Student: The target is a type II toxin-antitoxin system VapC family toxin from Myxococcales, possibly just one domain of it: MRLLLDTCALLWFVDDADQLSATARQQLADGDNEVFVSVASYWEIVIKYHKGRLELPCEPDEWFSAAVAEDALLDVEAPDITALHRLGSPGEHKDPFDRLLIATASRLDLAIVTSDVRFAPYGVKVVW

The starting binder is a nanobody: EVQLVESGGGLVQAGGSLRLSCVASGIIDDDNLMAWYRQPPGNERDWVATIIYWPTLYADSVKGRFTVSRDNAKNTLYLQMNSLEPEDTATYYCWDDRNDIWGQGTLVTVSS

Computed backbone of the complex, before any changes:
Amino acid sequence: MRLLLDTCALLWFVDDADQLSATARQQLADGDNEVFVSVASYWEIVIKYHKGRLELPCEPDEWFSAAVAEDALLDVEAPDITALHRLGSPGEHKDPFDRLLIATASRLDLAIVTSDVRFAPYGVKVVW
Amino acid sequence: EVQLVESGGGLVQAGGSLRLSCVASGIIDDDNLMAWYRQPPGNERDWVATIIYWPTLYADSVKGRFTVSRDNAKNTLYLQMNSLEPEDTATYYCWDDRNDIWGQGTLVTVSS
């Protein structure tokens, strides 16, 4: 499978945290699966870190680079902005980072690893 | 309800510069994802640049020539366009992800 981590799943995966579900852990550990991360998650981490809402053991750029390298993650470097405007109105779900992840997953046919039930109504595949 | 109004378009010689403005009728802040798109004559709307908090992102065709910026006190998004080429001729649109709204567009024509 080709998997895209949401920001929380990325954080929990790097920390090997208990919040990561058994299904997600198994799929992320499967060597036949490709695991992707998006620049949208990097942006969200940077913002939360600067606002004091996220603690990291080092600066966000160092943390993200190490996570990508140590866990053999595939970085989605190309901006997925071109299709973002086609997702339609966000309604009550206005998180721009979630919407960027959804646009990425839809364009590249990725399944999103997330515990957030609000992703499924957009028609993307969800793993949890 | 938030509305977006672009301005600053016009006719310019190749190699010239323009600064586009997009004024929002509502509050914009660092948590708003906003973007510039352009639509060349007879073509689809193409992404140009995006700003949220930082970093900014640019399409490859405009990197190093265009700069997007924001003044939250004025509820205004800017696009500074330098070293303009005839291929930059398009109607330029401001877009706000939070409200899924577009401005009316401002036409930029770059003559050779």
């Amino acid at each position: 499978m080709r998997l895209l981590l949401d920001t929380c799943a990325l954080l929990w995966f790097v920390d090997d945290a208990d919040q990561l579900s058994a299904t997600a852990r198994q799929q992320l550990a499967d060597g036949d699966n490709e695991v992707f991360v998006s620049v949208a998650s990097y942006w969200e981490i940077v913002i939360k870190y600067h606002k004091g809402r996220l603690e990291l053991p080092c600066e966000p750029d160092e943390w993200f680079s190490a996570a990508v390298a140590e866990d053999a993650l595939l970085d989605v470097e190309a901006p997925d902005i071109t299709a973002l405007h086609r997702l339609g109105s966000p309604g009550e779900h206005k998180d721009p980072f979630d919407r960027l992840l959804i646009a990425t997953a839809s364009r590249l046919d990725l399944a999103i690893v997330t515990s957030d039930v609000r992703f499924a109504p957009y028609g993307v595949k969800v793993v949890w | 309800e938030v509305q977006l109004v672009e301005s600053g378009g016009g006719l310019v010689q190749a190699g010239g510069s323009l600064r586009l403005s997009c004024v929002a009728s509502g509050i914009i802040d660092d948590d708003n994802l906003m973007a510039w798109y352009r639509q060349p004559p007879g073509n689809e709307r193409d992404w140009v640049a995006t700003i949220i908090y930082w970093p900014t992102l640019y399409a490859d065709s405009v990197k190093g020539r265009f700069t997007v910026s924001r003044d939250n006190a004025k509820n205004t998004l800017y696009l500074q366009m330098n070293s303009l080429e005839p291929e930059d001729t398009a109607t330029y649109y401001c877009w706000d992800d939070r409200n899924d709204i577009w401005g009316q567009g401002t036409l930029v024509t770059v003559s050779s």

How does it sit on the target?

Tutor: The predictions give it no reliable placement. Every structure and binding change here is computed, with no measurement to confirm it. Numbering runs sequentially along each chain, without an antibody scheme. Each step makes replacements in the best binder so far, the parent sequence, and is judged against it.

Student: Step one pairs D31N in CDR1 with D97N in CDR3, neither aspartate having known contacts. Could they weaken the interaction?

Tutor: Yes, they likely weaken it. Two negative charges go, but the binder remains unplaced, so contacts offer no explanation.

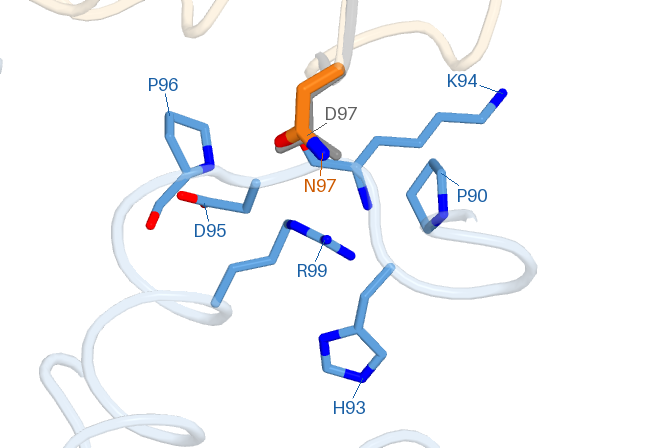
D97N near target K94, P96 and R99, with the old binder laid onto the new pose; in close-ups, old side chains are gray, new ones orange and target residues blue. Throughout, dashed lines are the polar contacts of just the one model drawn; a bond that most other predictions lack is treated as absent in the text.

Student: R98 in CDR3 has no established partner either. Does the nanobody bind better with R98W?

Tutor: No, it is predicted to bind worse. Trading a charge for a large aromatic ring yields no dependable pose.

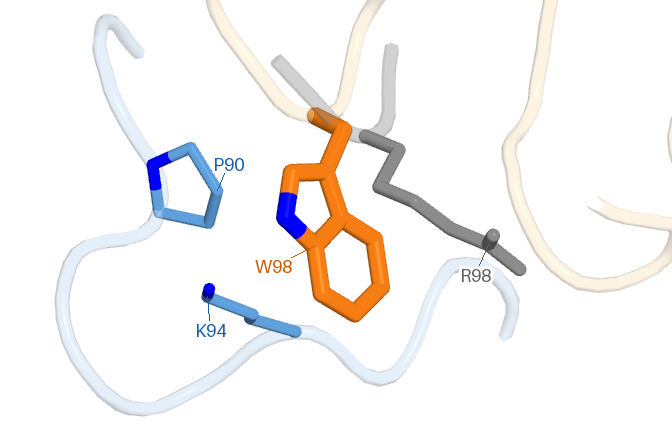
R98W with target P90 and K94.

Student: Give me a call on W95A with R98S, shrinking two unplaced CDR3 residues: keep, cut, or indifferent?

Tutor: Cut; predicted binding worsens. The pose stays uncertain, and I cannot separate their effects.

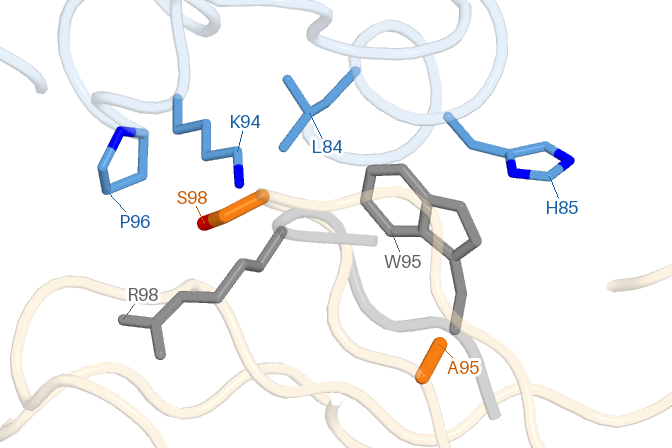
W95A and R98S with target L84, H85, K94 and P96.

Student: Does W95N alone, making that unplaced tryptophan small and polar, strengthen the hold?

Tutor: No, modelled binding gets weaker. The tryptophan may be useful, but without a pose I cannot say how. The starting design remains the parent sequence.

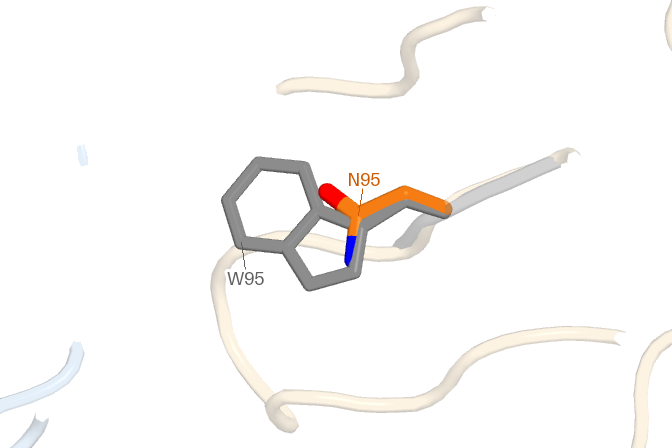
W95N, with the old binder laid onto the new pose and no target residue close enough to draw.

Student: P55 in CDR2 also lacks defined contacts. Is the P55I variant going to bind worse?

Tutor: No, far better, by prediction. A credible pose appears, with I55 resting against W43 on a target helix. Isoleucine probably supplies a greasy surface for that ring, and removing proline may let the loop adjust. P55I enters the parent sequence.

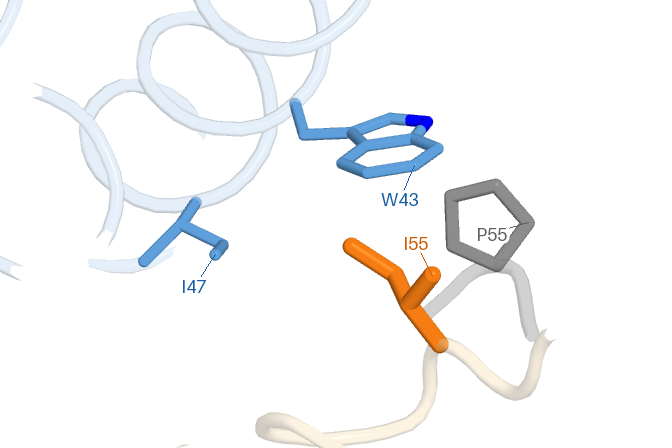
P55I with target W43 and I47.

Student: Now L33 in CDR1 lies against target L84 and P96, while D97 touches target L84 and forms a salt bridge with target R99. Would L33Y with D97A be a step backward?

Tutor: Yes, predicted binding worsens sharply, and the pose dissolves. Tyrosine may crowd the site, and alanine cannot pair with arginine; either could be responsible.

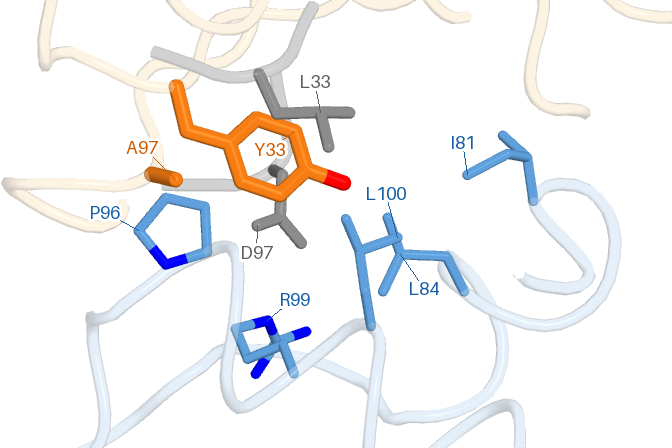
L33Y and D97A with target L84, P96, R99 and L100.

Student: T50 in CDR2 contacts target I81, and R98 only grazes target P90 and K94. Could T50M with R98H weaken the interaction?

Tutor: Unlikely; they should strengthen it, and both carry forward. M50 spans target W43 and I81, and H98 settles against target K94. Binder I55 gains target I47, though binder W47 loses target T82 and L57 loosens. Methionine's reach may fill a hydrophobic gap, while histidine may ease repulsion from the lysine. The credit belongs to the pair.

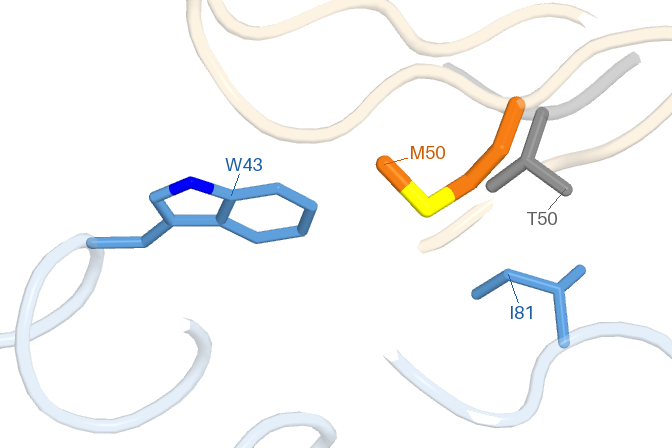
T50M with target W43 and I81.

Student: D97 still touches target L84 and pairs with target R99. Does the nanobody bind better with D97G alone?

Tutor: No, the prediction is much worse. Glycine manages only a backbone hydrogen bond to target R99. This isolates position 97 and suggests that the salt bridge matters, although extra loop flexibility could also hurt.

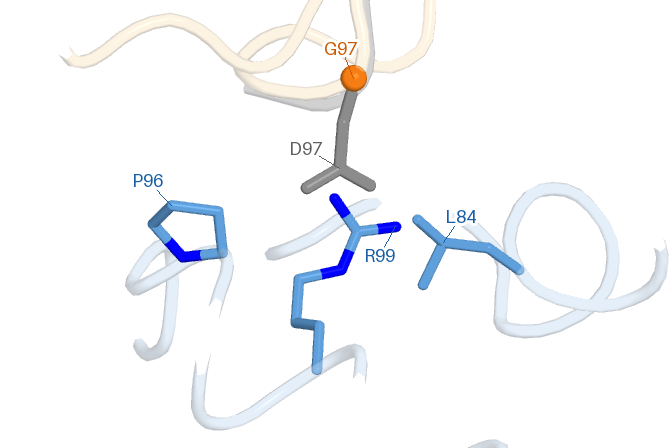
D97G with target L84, P96 and R99.

Student: I52 in CDR2 nestles against target P96 and F97. Keep, cut, or indifferent on I52Y?

Tutor: Cut; computed binding falls steeply. Tyrosine retains both partners, but binder L33, M50 and D97 lose target L100, W43 and L84, respectively. The larger ring probably pushes the surrounding interface out of register.

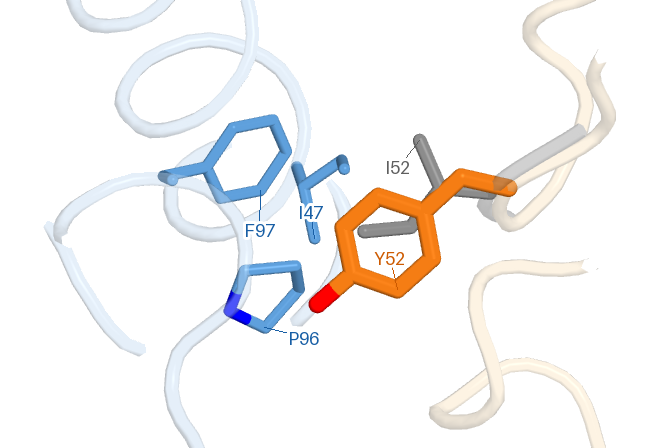
I52Y with target I47, P96 and F97.

Student: L33 now meets target L84, P96 and L100. Does L33M strengthen the hold?

Tutor: No, binding is expected to weaken. Methionine reaches the same residues, yet binder Y37 slips off target H85 and binder D97 off target L84. Leucine's shape seems to suit this spot better than a longer, floppier chain.

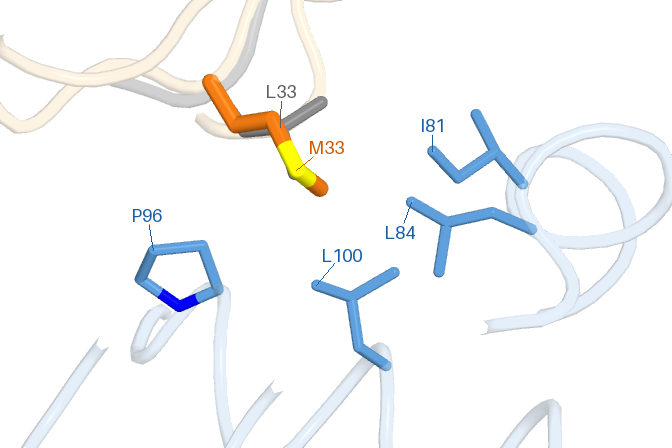
L33M with target I81, L84, P96 and L100.

Student: Y53 in CDR2 leans on target I47 and hydrogen-bonds to target K51, and D97 has its salt bridge to target R99. Is the variant with Y53R and D97N going to bind worse?

Tutor: Yes, much worse in the model. R53 keeps target I47 but puts a positive charge beside target K51. N97 hydrogen-bonds to target R99 and the K94 backbone, without charge pairing. Both replacements plausibly hurt, and a new salt bridge from binder D31 to target K51 does not rescue them.

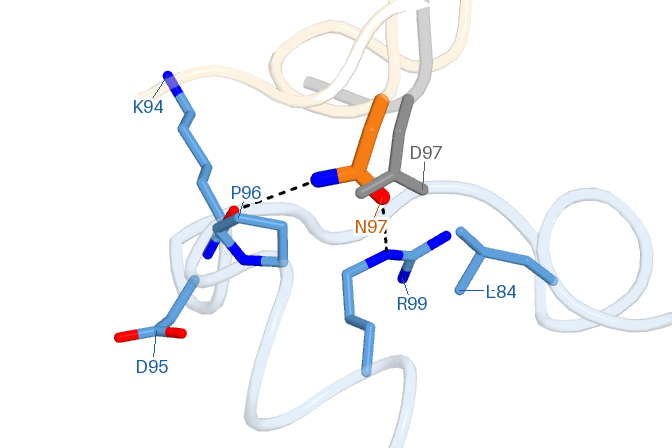
D97N with target L84, K94, P96 and R99.

Student: I55 sits on target W43 and I47, with D97 still beside target L84 and R99. Would I55L with D97K be a step backward?

Tutor: Yes, a large predicted setback, leaving no trustworthy pose. Lysine facing the target's arginine is the natural suspect, so this says little about leucine at 55.

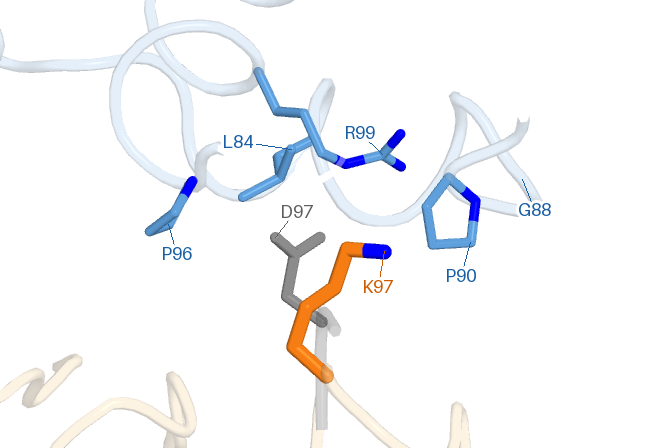
D97K with target L84, P96 and R99.

Student: In CDR2, I52 contacts target P96 and F97, while L57 merely brushes target W43, P79 and I81. Could I52L with L57Y weaken the interaction?

Tutor: Unlikely; they should strengthen it, so both join the parent sequence. L52 keeps the same partners, Y57 lies against target W43 and P79, and binder Y53 gains target F97. Hydrogen bonds from binder Y37 to target H85 and binder Y53 to target K51 disappear. Better nonpolar packing may outweigh those losses, though neither replacement is tested alone.

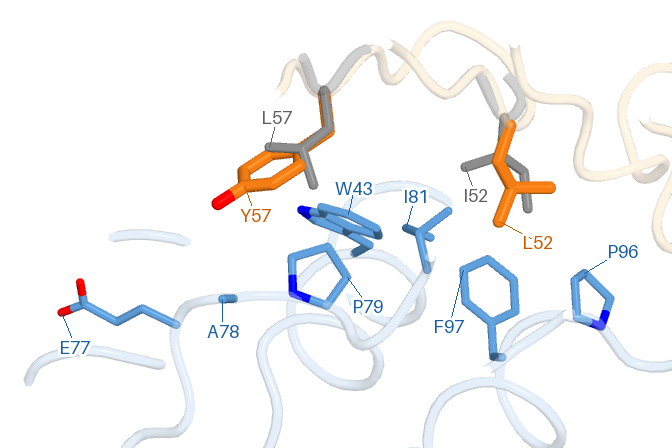
I52L and L57Y with target W43, P79, P96 and F97.

Student: L33 contacts target L84, P96 and L100, and its CDR1 neighbor A35 just skims target I81. Does the nanobody bind better with L33Y and A35R?

Tutor: No, predicted binding is far worse, and the placement becomes uncertain. Two bulkier side chains may overfill this hydrophobic area, but their individual costs are unknown.

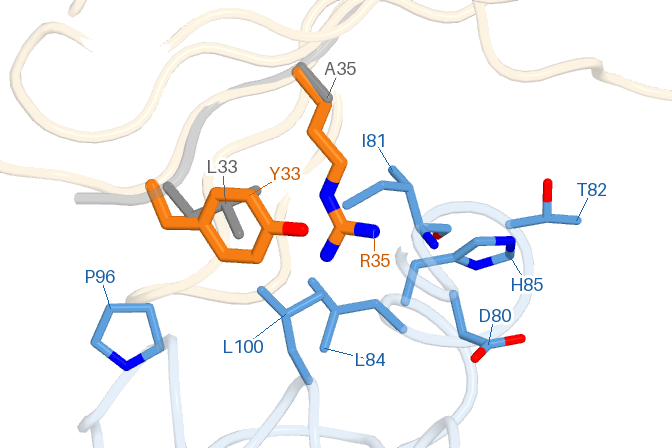
L33Y and A35R, laid onto the earlier design's pose, with target I81, L84, P96 and L100.

Student: Y57 rests on target W43 and P79. What is your call on Y57R?

Tutor: Cut; modelled binding worsens. Arginine keeps target W43 but loses P79, and binder I55 loses target I47, although binder Y37 regains its hydrogen bond to target H85. An aromatic ring probably covers the tryptophan and proline better than a flexible, charged chain.

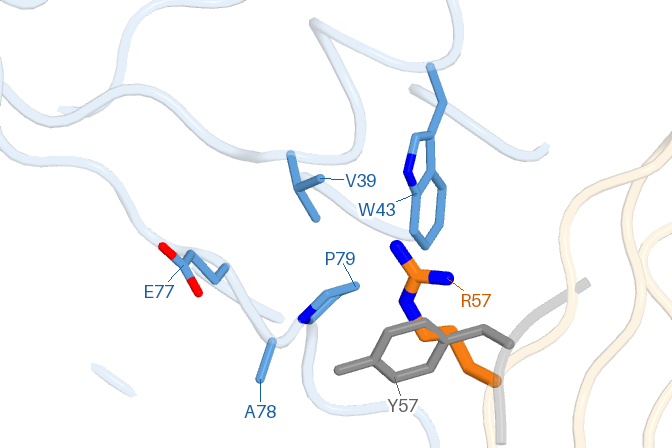
Y57R with target W43, E77, A78 and P79.

Student: D31 makes only glancing contact with target P96. Does D31T strengthen the hold?

Tutor: Yes, it is predicted to strengthen binding, and it carries forward. Threonine is just as peripheral, while binder D100 gains a hydrogen bond to target S89 elsewhere. The local contacts do not explain the improvement.

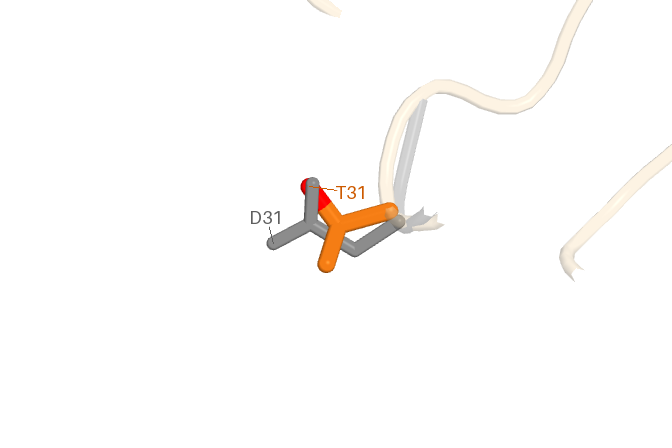
D31T, with no target residue close enough to draw.

Student: L33 now touches target L84 and L100, and M50 bridges target W43 and I81. Is the variant with L33E and M50L going to bind worse?

Tutor: Yes, far worse by prediction, with no settled pose. Burying glutamate among leucines is probably costly. The shorter reach of L50 might contribute too.

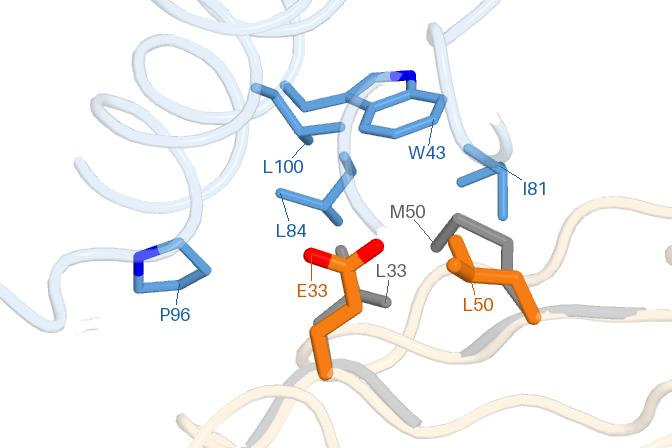
L33E and M50L, laid onto the earlier design's pose, with target W43, I81, L84 and L100.

Student: L33 has those same leucine partners, and L52 sits against target P96 and F97. Would L33I with L52F be a step backward?

Tutor: Yes, computed binding drops heavily. I33 adds target P96 and F52 adds target I47, but binder Y53 loses target F97. More contacts need not mean a better fit. A ring at 52 may be too bulky, as tyrosine suggests, though isoleucine's different branching at 33 could share the blame.

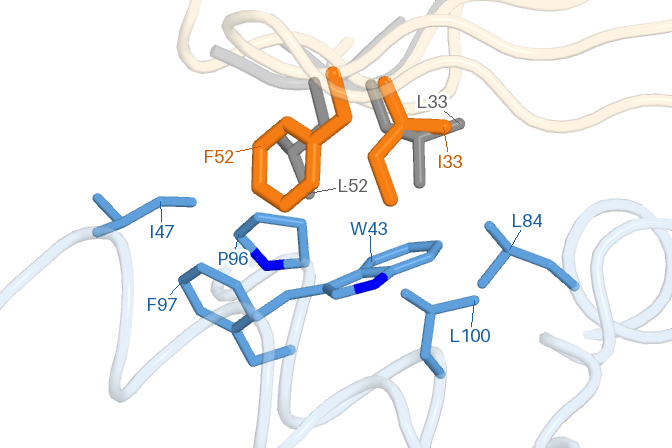
L33I and L52F with target I47, L84, P96, F97 and L100.

Student: D100 in CDR3 touches target G88 and S89, hydrogen-bonding to that serine's side chain and backbone. Could D100S weaken the interaction?

Tutor: Unlikely; it should strengthen it, so it is kept. Serine retains a hydrogen bond to target S89. Binder W47 regains target T82, while binder W54 and W95 lose target H50 and L84, respectively. A neutral hydroxyl may cost less to pull out of water than a carboxylate, but the contacts alone do not settle it.

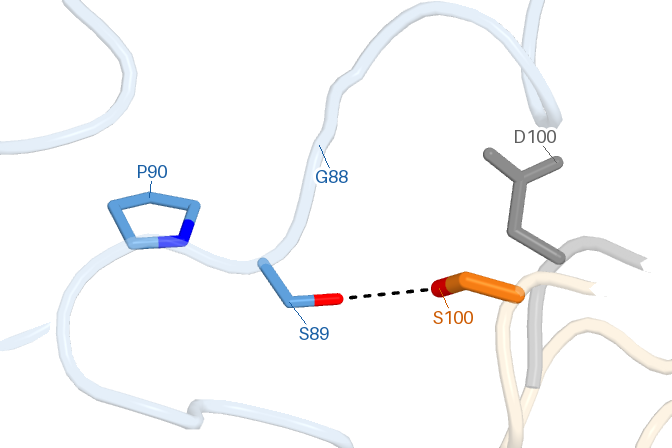
D100S with target G88, S89 and P90.

Student: Which design comes out best overall?

Tutor: The one carrying D31T, T50M, I52L, P55I, L57Y, R98H and D100S. It has a confidently modelled interface and far better predicted binding than the start: EVQLVESGGGLVQAGGSLRLSCVASGIIDDTNLMAWYRQPPGNERDWVAMILYWITYYADSVKGRFTVSRDNAKNTLYLQMNSLEPEDTATYYCWDDHNSIWGQGTLVTVSS

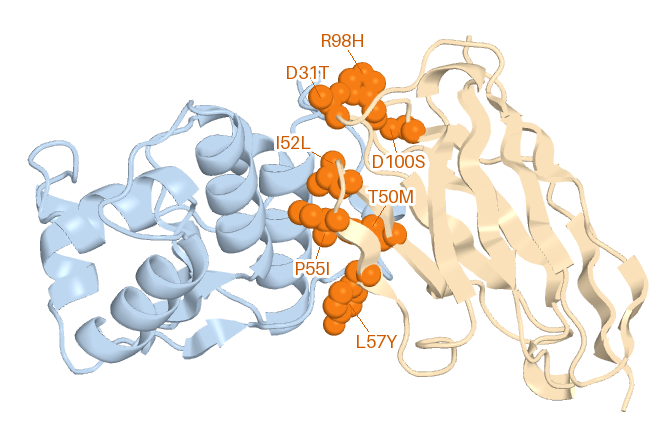
The whole final complex, with the target pale blue, the binder pale orange and side chains that differ from the start as orange spheres.

Student: So what does this target want from a binder?

Tutor: The predictions favor hydrophobic coverage of target W43, I47 and I81, largely by CDR2: isoleucine at 55, methionine at 50 and tyrosine at 57, supported by binder Y53 and W54. They favor leucine-sized side chains at 52, against target P96 and F97, and at 33, against target L84, P96 and L100.

On the polar side, they favor aspartate at 97 to pair with target R99, and small neutral residues at 31 and 100, the latter hydrogen-bonding to target S89. Binder H98 meets target K94, binder W95 and W102 flank target H85, and framework residues Y37, D46 and W47 hold the target's I81 and T82 region.

They argue against losing the charge at 97, rings at 52 and arginine at 57. Every departure from leucine at 33 also fares worse, though only methionine is tested alone. Evidence from paired replacements further cautions against crowding position 35 or placing positive charge beside target K51 or R99.